Q: The target is a DUF3303 domain-containing protein from Chloroflexota: MPKYFMTWEVDPTRVPIDLKERSALWSGMMEMIKQQMKDGTTTEWGSFVGEAKGYSIGEQSEKELVKTLQQYYPYVTFEVHRVMTVDEMVEVIKSLGE

The starting minibinder is: SVSNLSPEEQEEKLKELKEQVKEIAERAEEEGLSKEEKEEEFKKVLKEGVKDGVLNMMLVMMALAGVSDDPEELAKDVMND

Modelled complex:
Amino acid sequence: MPKYFMTWEVDPTRVPIDLKERSALWSGMMEMIKQQMKDGTTTEWGSFVGEAKGYSIGEQSEKELVKTLQQYYPYVTFEVHRVMTVDEMVEVIKSLGE
Amino acid sequence: SVSNLSPEEQEEKLKELKEQVKEIAERAEEEGLSKEEKEEEFKKVLKEGVKDGVLNMMLVMMALAGVSDDPEELAKDVMND
Repeated sequence: MPKYFMTWEVDPTRVPIDLKERSALWSGMMEMIKQQMKDGTTTEWGSFVGEAKGYSIGEQSEKELVKTLQQYYPYVTFEVHRVMTVDEMVEVIKSLGE
Repeated sequence: SVSNLSPEEQEEKLKELKEQVKEIAERAEEEGLSKEEKEEEFKKVLKEGVKDGVLNMMLVMMALAGVSDDPEELAKDVMND
């Protein structure tokens, strides 16, 4: 399963001014993230202290990742990096010596 | 959930659902519906949007924000069917 490191950032122009609506938005997103962590598609999630930004690490097919990220549109934007694990890099390095 | 709608179409659908929820709340106030009766009406409308792929937990929570004091429990009920 492909692994990704991502950063996420809240778009401040989309954040509701109304406190109740803003709280509902945030709480709803936290529940969605909890579900993603429960089903294993997200393995780490963090919010940078004092910022409307953070990171996540997870594993999904590319198609499923796109669908997952679309759920947060237009409130959150993402910078997505497909990554190789240490074990995957070891296998690549071994093949260079063959 | 997957939506076939453009971002603009999705926003318009959310606006329509928020208006429907607000109208239910206003009618419930006028007619003296119980909390349980009001919430059942909300569930009917919102489950349709979840079934159609227009709503997720975030959007259900936002739709309920102005009409419910404790939207999280109701939103979970909507999402779990």

A: Every structure and outcome here comes from a prediction model, and no binding has been measured.

Q: In the binder's third helix, Met61 rests on target Ala24 and Gly28, while Ala65 grazes target Lys20, Glu21 and Ala24. What does Met61→Ile + Ala65→Val do?

A: This mutant badly underperforms the starting design in silico, and the model cannot place it reliably. Branched side chains may fit poorly so near the target's helix, though either swap could be responsible.

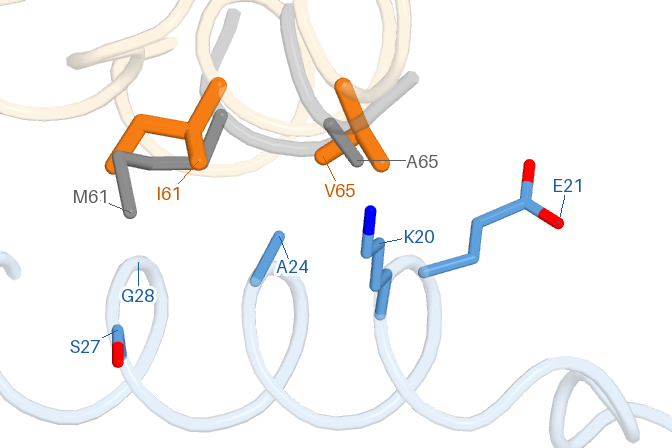
Met61→Ile + Ala65→Val near target Lys20, Glu21, Ala24, Ser27 and Gly28, with old side chains gray, new ones orange and target residues blue. These views use one predicted model apiece and draw its polar contacts as dashes; some don't hold up in repeat predictions, and the text doesn't count them.

Q: Binder loop residue Asn56 touches target Met32 and hydrogen-bonds to the backbone of target Gln71. What about Asn56→Ile?

A: It is expected to hurt, and the binder's position becomes uncertain. Isoleucine's side chain cannot make that hydrogen bond, which probably matters.

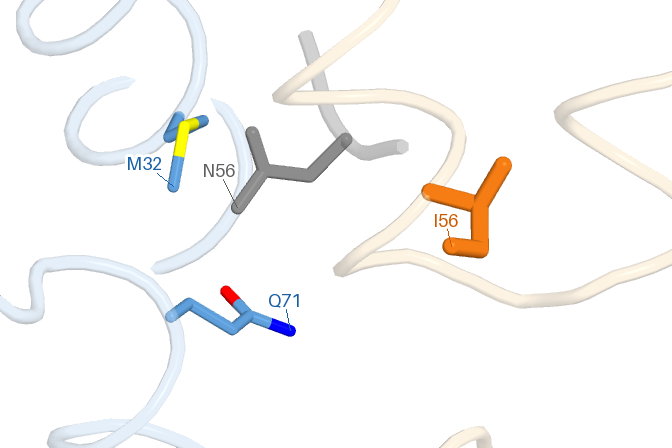
Asn56→Ile, overlaid on the earlier pose, with target Met32 and Gln71.

Q: Next door in helix 3, Met57 lies against target Gly28, Glu31 and Met32. How does Met57→Thr fare?

A: By the model, it is less likely to bind. No dependable pose emerges; threonine may be too short to cover that patch.

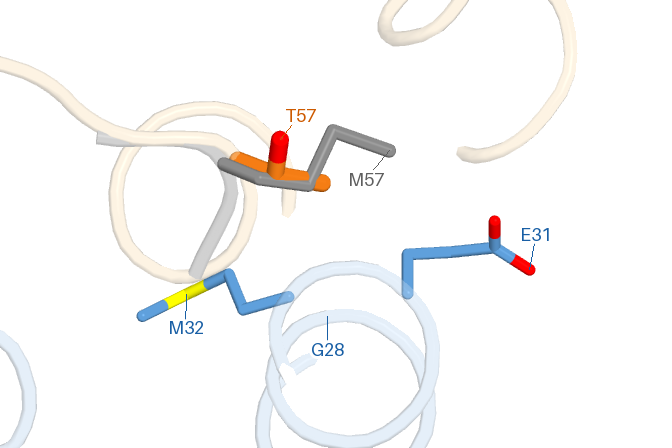
Met57→Thr with target Gly28, Glu31 and Met32.

Q: And Ala65→Gly, at the binder position that grazes target Lys20, Glu21 and Ala24?

A: It outperforms in silico and becomes the incumbent. Gly65 skims the same residues, but binder Met58 gains contact with target Tyr72, Leu59 with target Tyr75, and Met62 with target Pro16, while Met57 leaves target Gly28. Removing the methyl group may let the helix settle differently.

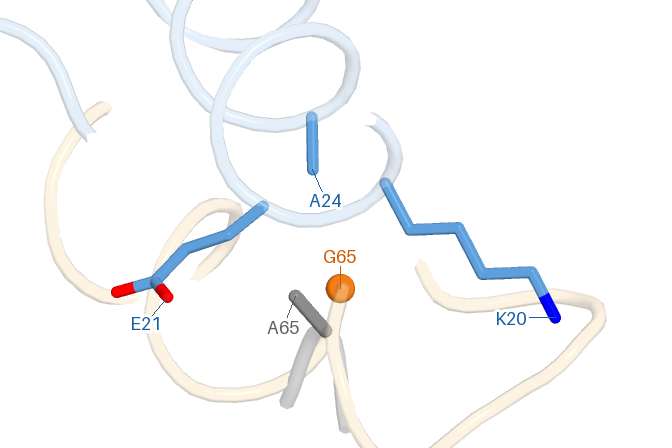
Ala65→Gly with target Lys20, Glu21 and Ala24.

Q: Binder Met58, in helix 3, now reaches target Leu25, Met29, Met32, Tyr72 and Tyr75. What happens with Met58→Ala?

A: The model rates it more likely to bind, so it is kept. Ala58 sits against target Gly28, Met29 and Met32. Despite its shorter reach, a methyl group plausibly lets the two helices nest more snugly.

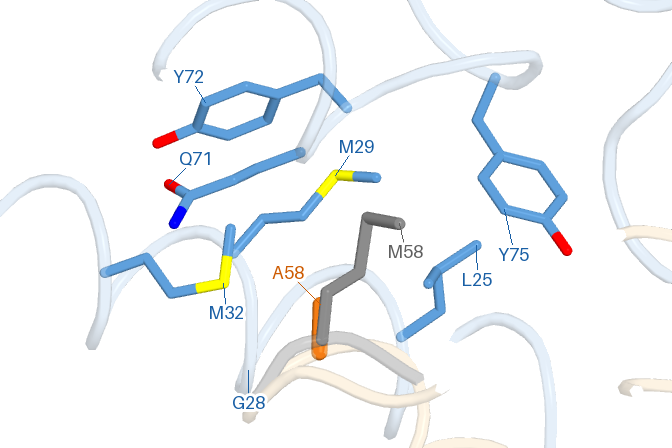
Met58→Ala with target Leu25, Gly28, Met29, Met32, Gln71, Tyr72 and Tyr75.

Q: What if that alanine, against target Gly28, Met29 and Met32, is swapped again, Ala58→Phe?

A: That is expected to hurt greatly. The model finds no convincing arrangement, suggesting that a rigid ring is too bulky here.

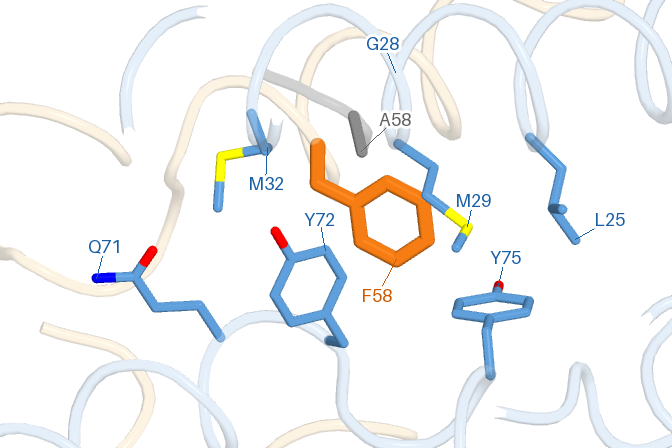
Ala58→Phe with target Leu25, Gly28, Met29, Met32, Gln71, Tyr72 and Tyr75.

Q: Binder Met62, also in helix 3, contacts target Pro16, Glu21, Leu25 and Tyr75. How does Met62→Arg compare?

A: It is far less likely to bind, by the model, and has no settled pose. Although target Glu21 offers an opposite charge, the mostly nonpolar surroundings probably suit arginine poorly.

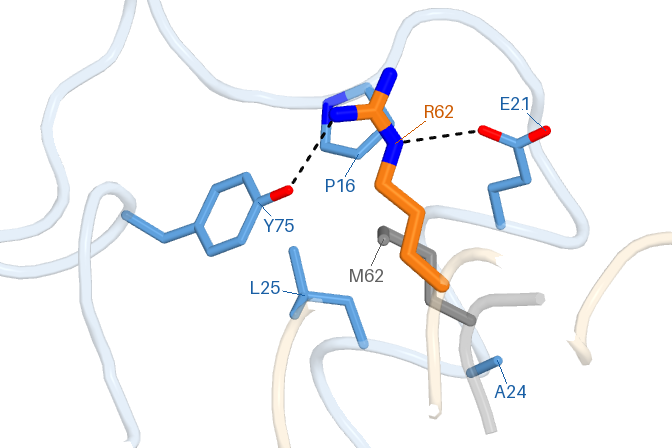
Met62→Arg with target Pro16, Glu21, Ala24, Leu25 and Tyr75.

Q: Binder Asn56 still meets target Met32 and the Gln71 backbone. What of Asn56→Tyr?

A: In silico it underperforms severely, with no trustworthy placement. Tyrosine can donate a hydrogen bond, but presumably from too far out to replace asparagine's.

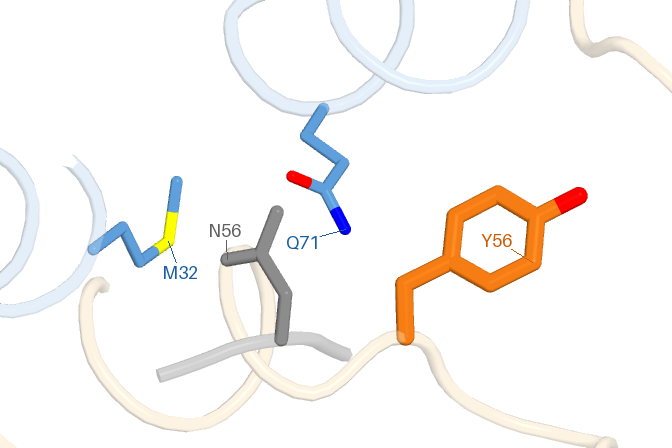
Asn56→Tyr, overlaid on the earlier pose, with target Met32 and Gln71.

Q: In the binder's first helix, Lys18 forms a salt bridge with target Glu21. What does Lys18→Phe do?

A: The swap is expected to hurt. Phe18 makes no lasting contact with the target, and the lost charge pair is the likely cost.

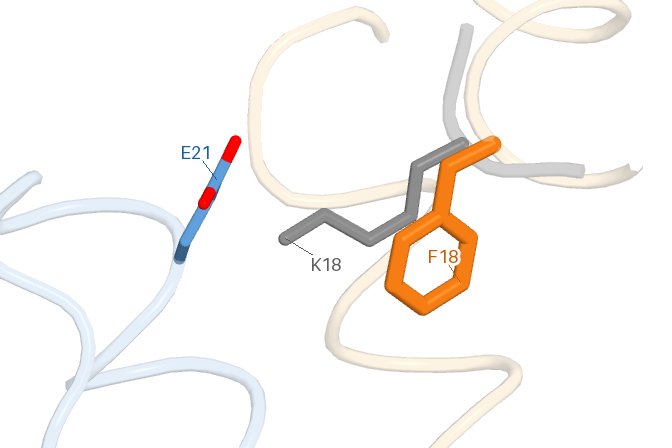
Lys18→Phe with target Glu21.

Q: Take that same bridging lysine and binder Leu59, which leans on target Tyr75 from helix 3. What about Lys18→Arg + Leu59→Met?

A: The pair underperforms by a wide margin in silico. Arg18 keeps the bridge, Met59 only brushes target Tyr73, and binder Val2 picks up target Lys67. Losing the Tyr75 contact may be the problem, but neither swap is tested alone.

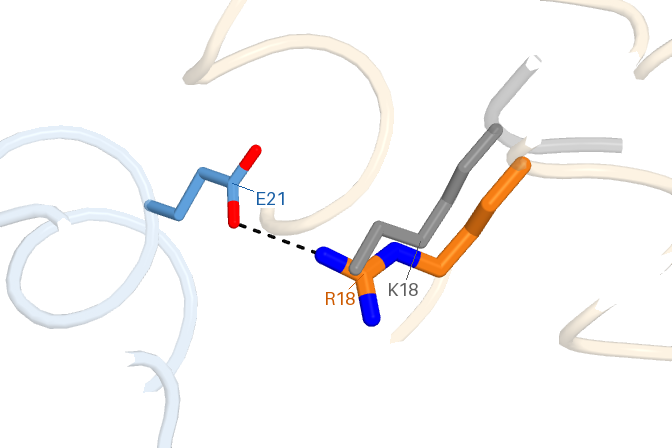
The Lys18→Arg swap with target Glu21.

Q: Val2, in the binder's opening loop, hardly reaches target Lys67, and Asn56 holds target Met32 and Gln71. How does Val2→Ala + Asn56→Leu do?

A: The model makes binding much less likely and leaves the pose unresolved. Losing asparagine's hydrogen bond would fit the other swaps at 56, although Ala2 may contribute.

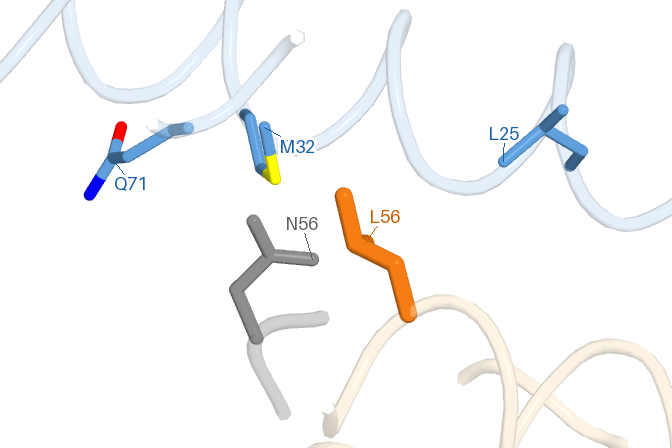
Asn56→Leu, overlaid on the earlier pose, with target Leu25, Met32 and Gln71.

Q: Gly66, in the loop after binder helix 3, makes only glancing contact with target Glu21. And Gly66→Arg?

A: This is expected to help, and the mutant takes over as incumbent. Arg66 lies along target Asp18 and Glu21 and forms a salt bridge with Asp18. Its long, positive side chain seems well matched to this acidic edge.

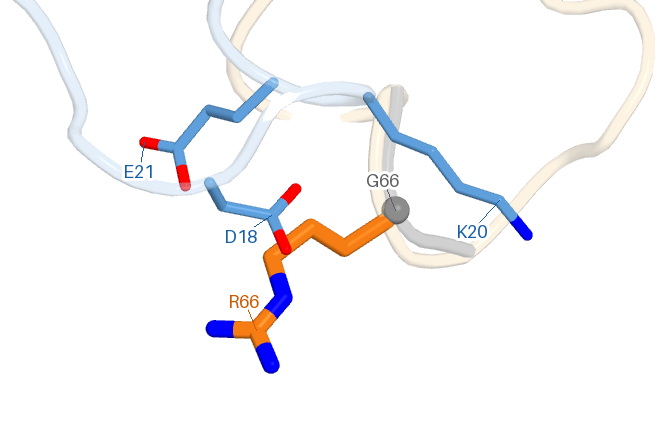
Gly66→Arg with target Asp18, Lys20 and Glu21.

Q: Back at binder Met62, among target Pro16, Glu21, Leu25 and Tyr75, what does Met62→Leu give?

A: A mutant that underperforms in silico. Leu62 retains target Glu21 and Leu25 but misses Pro16 and Tyr75, so the site appears to need methionine's reach as well as its nonpolar character.

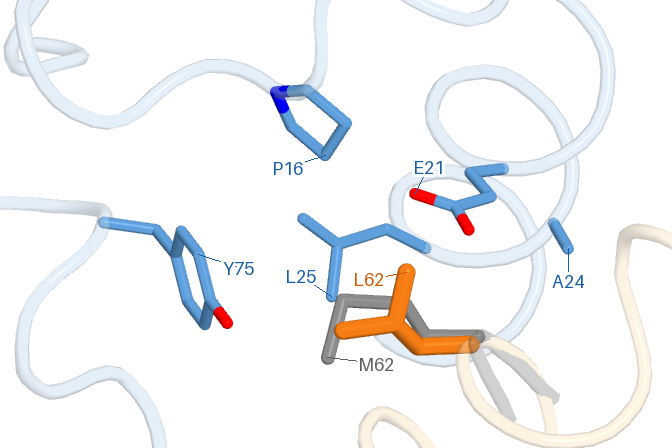
Met62→Leu with target Pro16, Glu21, Ala24, Leu25 and Tyr75.

Q: What about Lys18→Pro, at the binder's salt bridge to target Glu21?

A: Binding becomes far less likely, by the model. Pro18 has no persistent target contact, though binder Arg66 now pairs with Glu21. Besides removing the charge, proline probably disturbs helix 1.

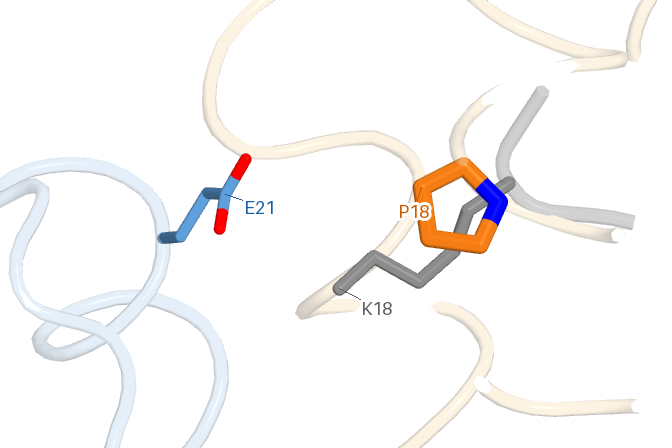
Lys18→Pro with target Glu21.

Q: Binder Met61 rests on target Ala24 and Gly28, and Glu72, in binder helix 4, sits near the like charge of target Glu31. How does Met61→Ser + Glu72→Leu fare?

A: It outperforms in silico, and both swaps are carried forward. Ser61 hydrogen-bonds to the backbone of target Ala24, Leu72 meets target Ser27 and Glu31, and binder Pro71 gains contact with Ala24. A closer fit and relief of charge repulsion are both plausible, but their shares cannot be separated.

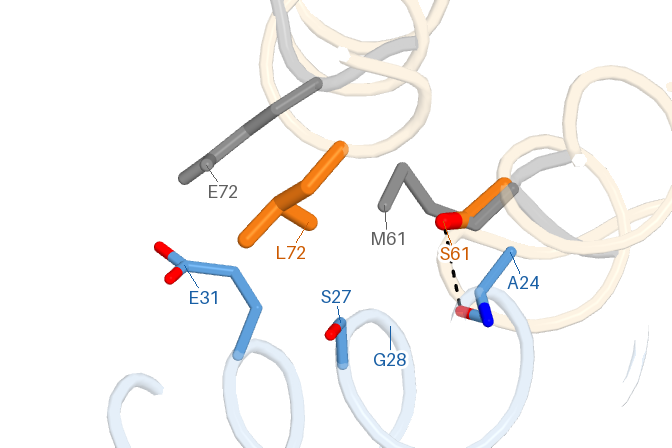
Met61→Ser + Glu72→Leu with target Ala24, Ser27, Gly28 and Glu31.

Q: Binder Met57 covers target Gly28, Glu31 and Met32, beside Ala58 on target Gly28, Met29 and Met32. What does Met57→Gln + Ala58→Gly do?

A: Together they are expected to hurt substantially. Gln57 keeps target Met32 and hydrogen-bonds to target Gln35, but Gly58 only skims the surface. Binder Leu59 loses target Tyr75, and Arg66 no longer lies against target Glu21. Thinner nonpolar packing or a looser helix could explain it, with neither swap isolated.

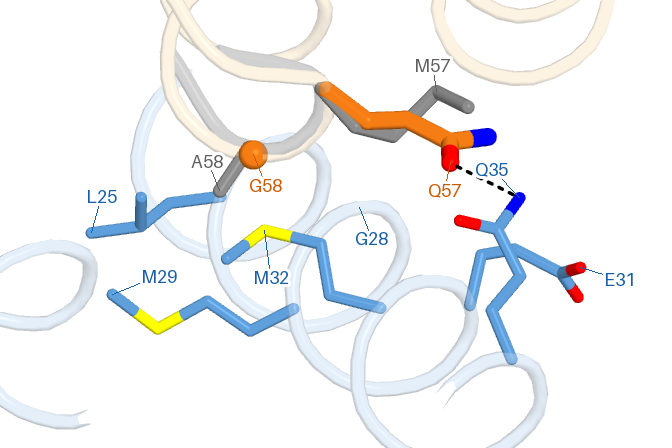
Met57→Gln + Ala58→Gly with target Leu25, Gly28, Met29, Glu31, Met32 and Gln35.

Q: Binder Leu72 touches target Ser27 and Glu31. What about Leu72→Lys?

A: It heavily underperforms the incumbent in silico. Lys72 keeps those contacts and even adds a salt bridge with Glu31, so the contacts do not explain the result.

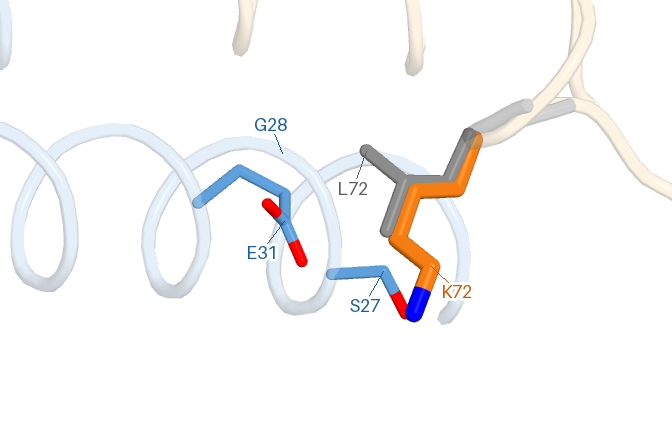
Leu72→Lys with target Ser27, Gly28 and Glu31.

Q: Which design comes out best overall?

A: The one carrying Met58→Ala + Met61→Ser + Ala65→Gly + Gly66→Arg + Glu72→Leu. It far outperforms the start in silico, with a confidently predicted interface. Its sequence is: SVSNLSPEEQEEKLKELKEQVKEIAERAEEEGLSKEEKEEEFKKVLKEGVKDGVLNMALVSMALGRVSDDPLELAKDVMND

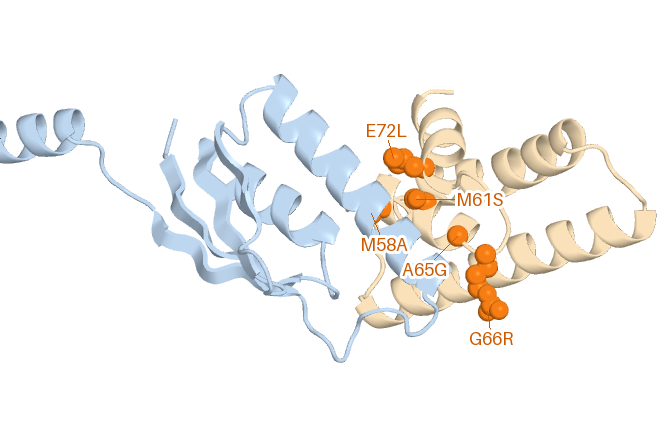
The final complex, with the target pale blue, the binder pale orange and the side chains that differ from the start as orange spheres.

Q: What does this target want from a binder?

A: The predictions favor a helix lying close against target Ala24, Gly28 and Met32, with small residues facing it: alanine at binder position 58, glycine at 65 and, judged only alongside Leu72, serine at 61. Longer nonpolar side chains fill in around them, with Met57 over target Met32, Met62 spanning target Pro16 to Tyr75, and Leu59 on Tyr75.

Around that core, the model favors binder Asn56 for its hydrogen bond to the target Gln71 backbone, and positive partners for the target's acids: Lys18 for Glu21 and Arg66 for Asp18. Binder Lys76 also pairs with target Glu31, though it is never varied, while neighboring position 72 does better with leucine than lysine.

The predictions argue against bulk at 58, charge or shorter reach at 62, replacing Asn56 or Met57, and phenylalanine or proline at 18. An added salt bridge does not by itself guarantee a better predicted design.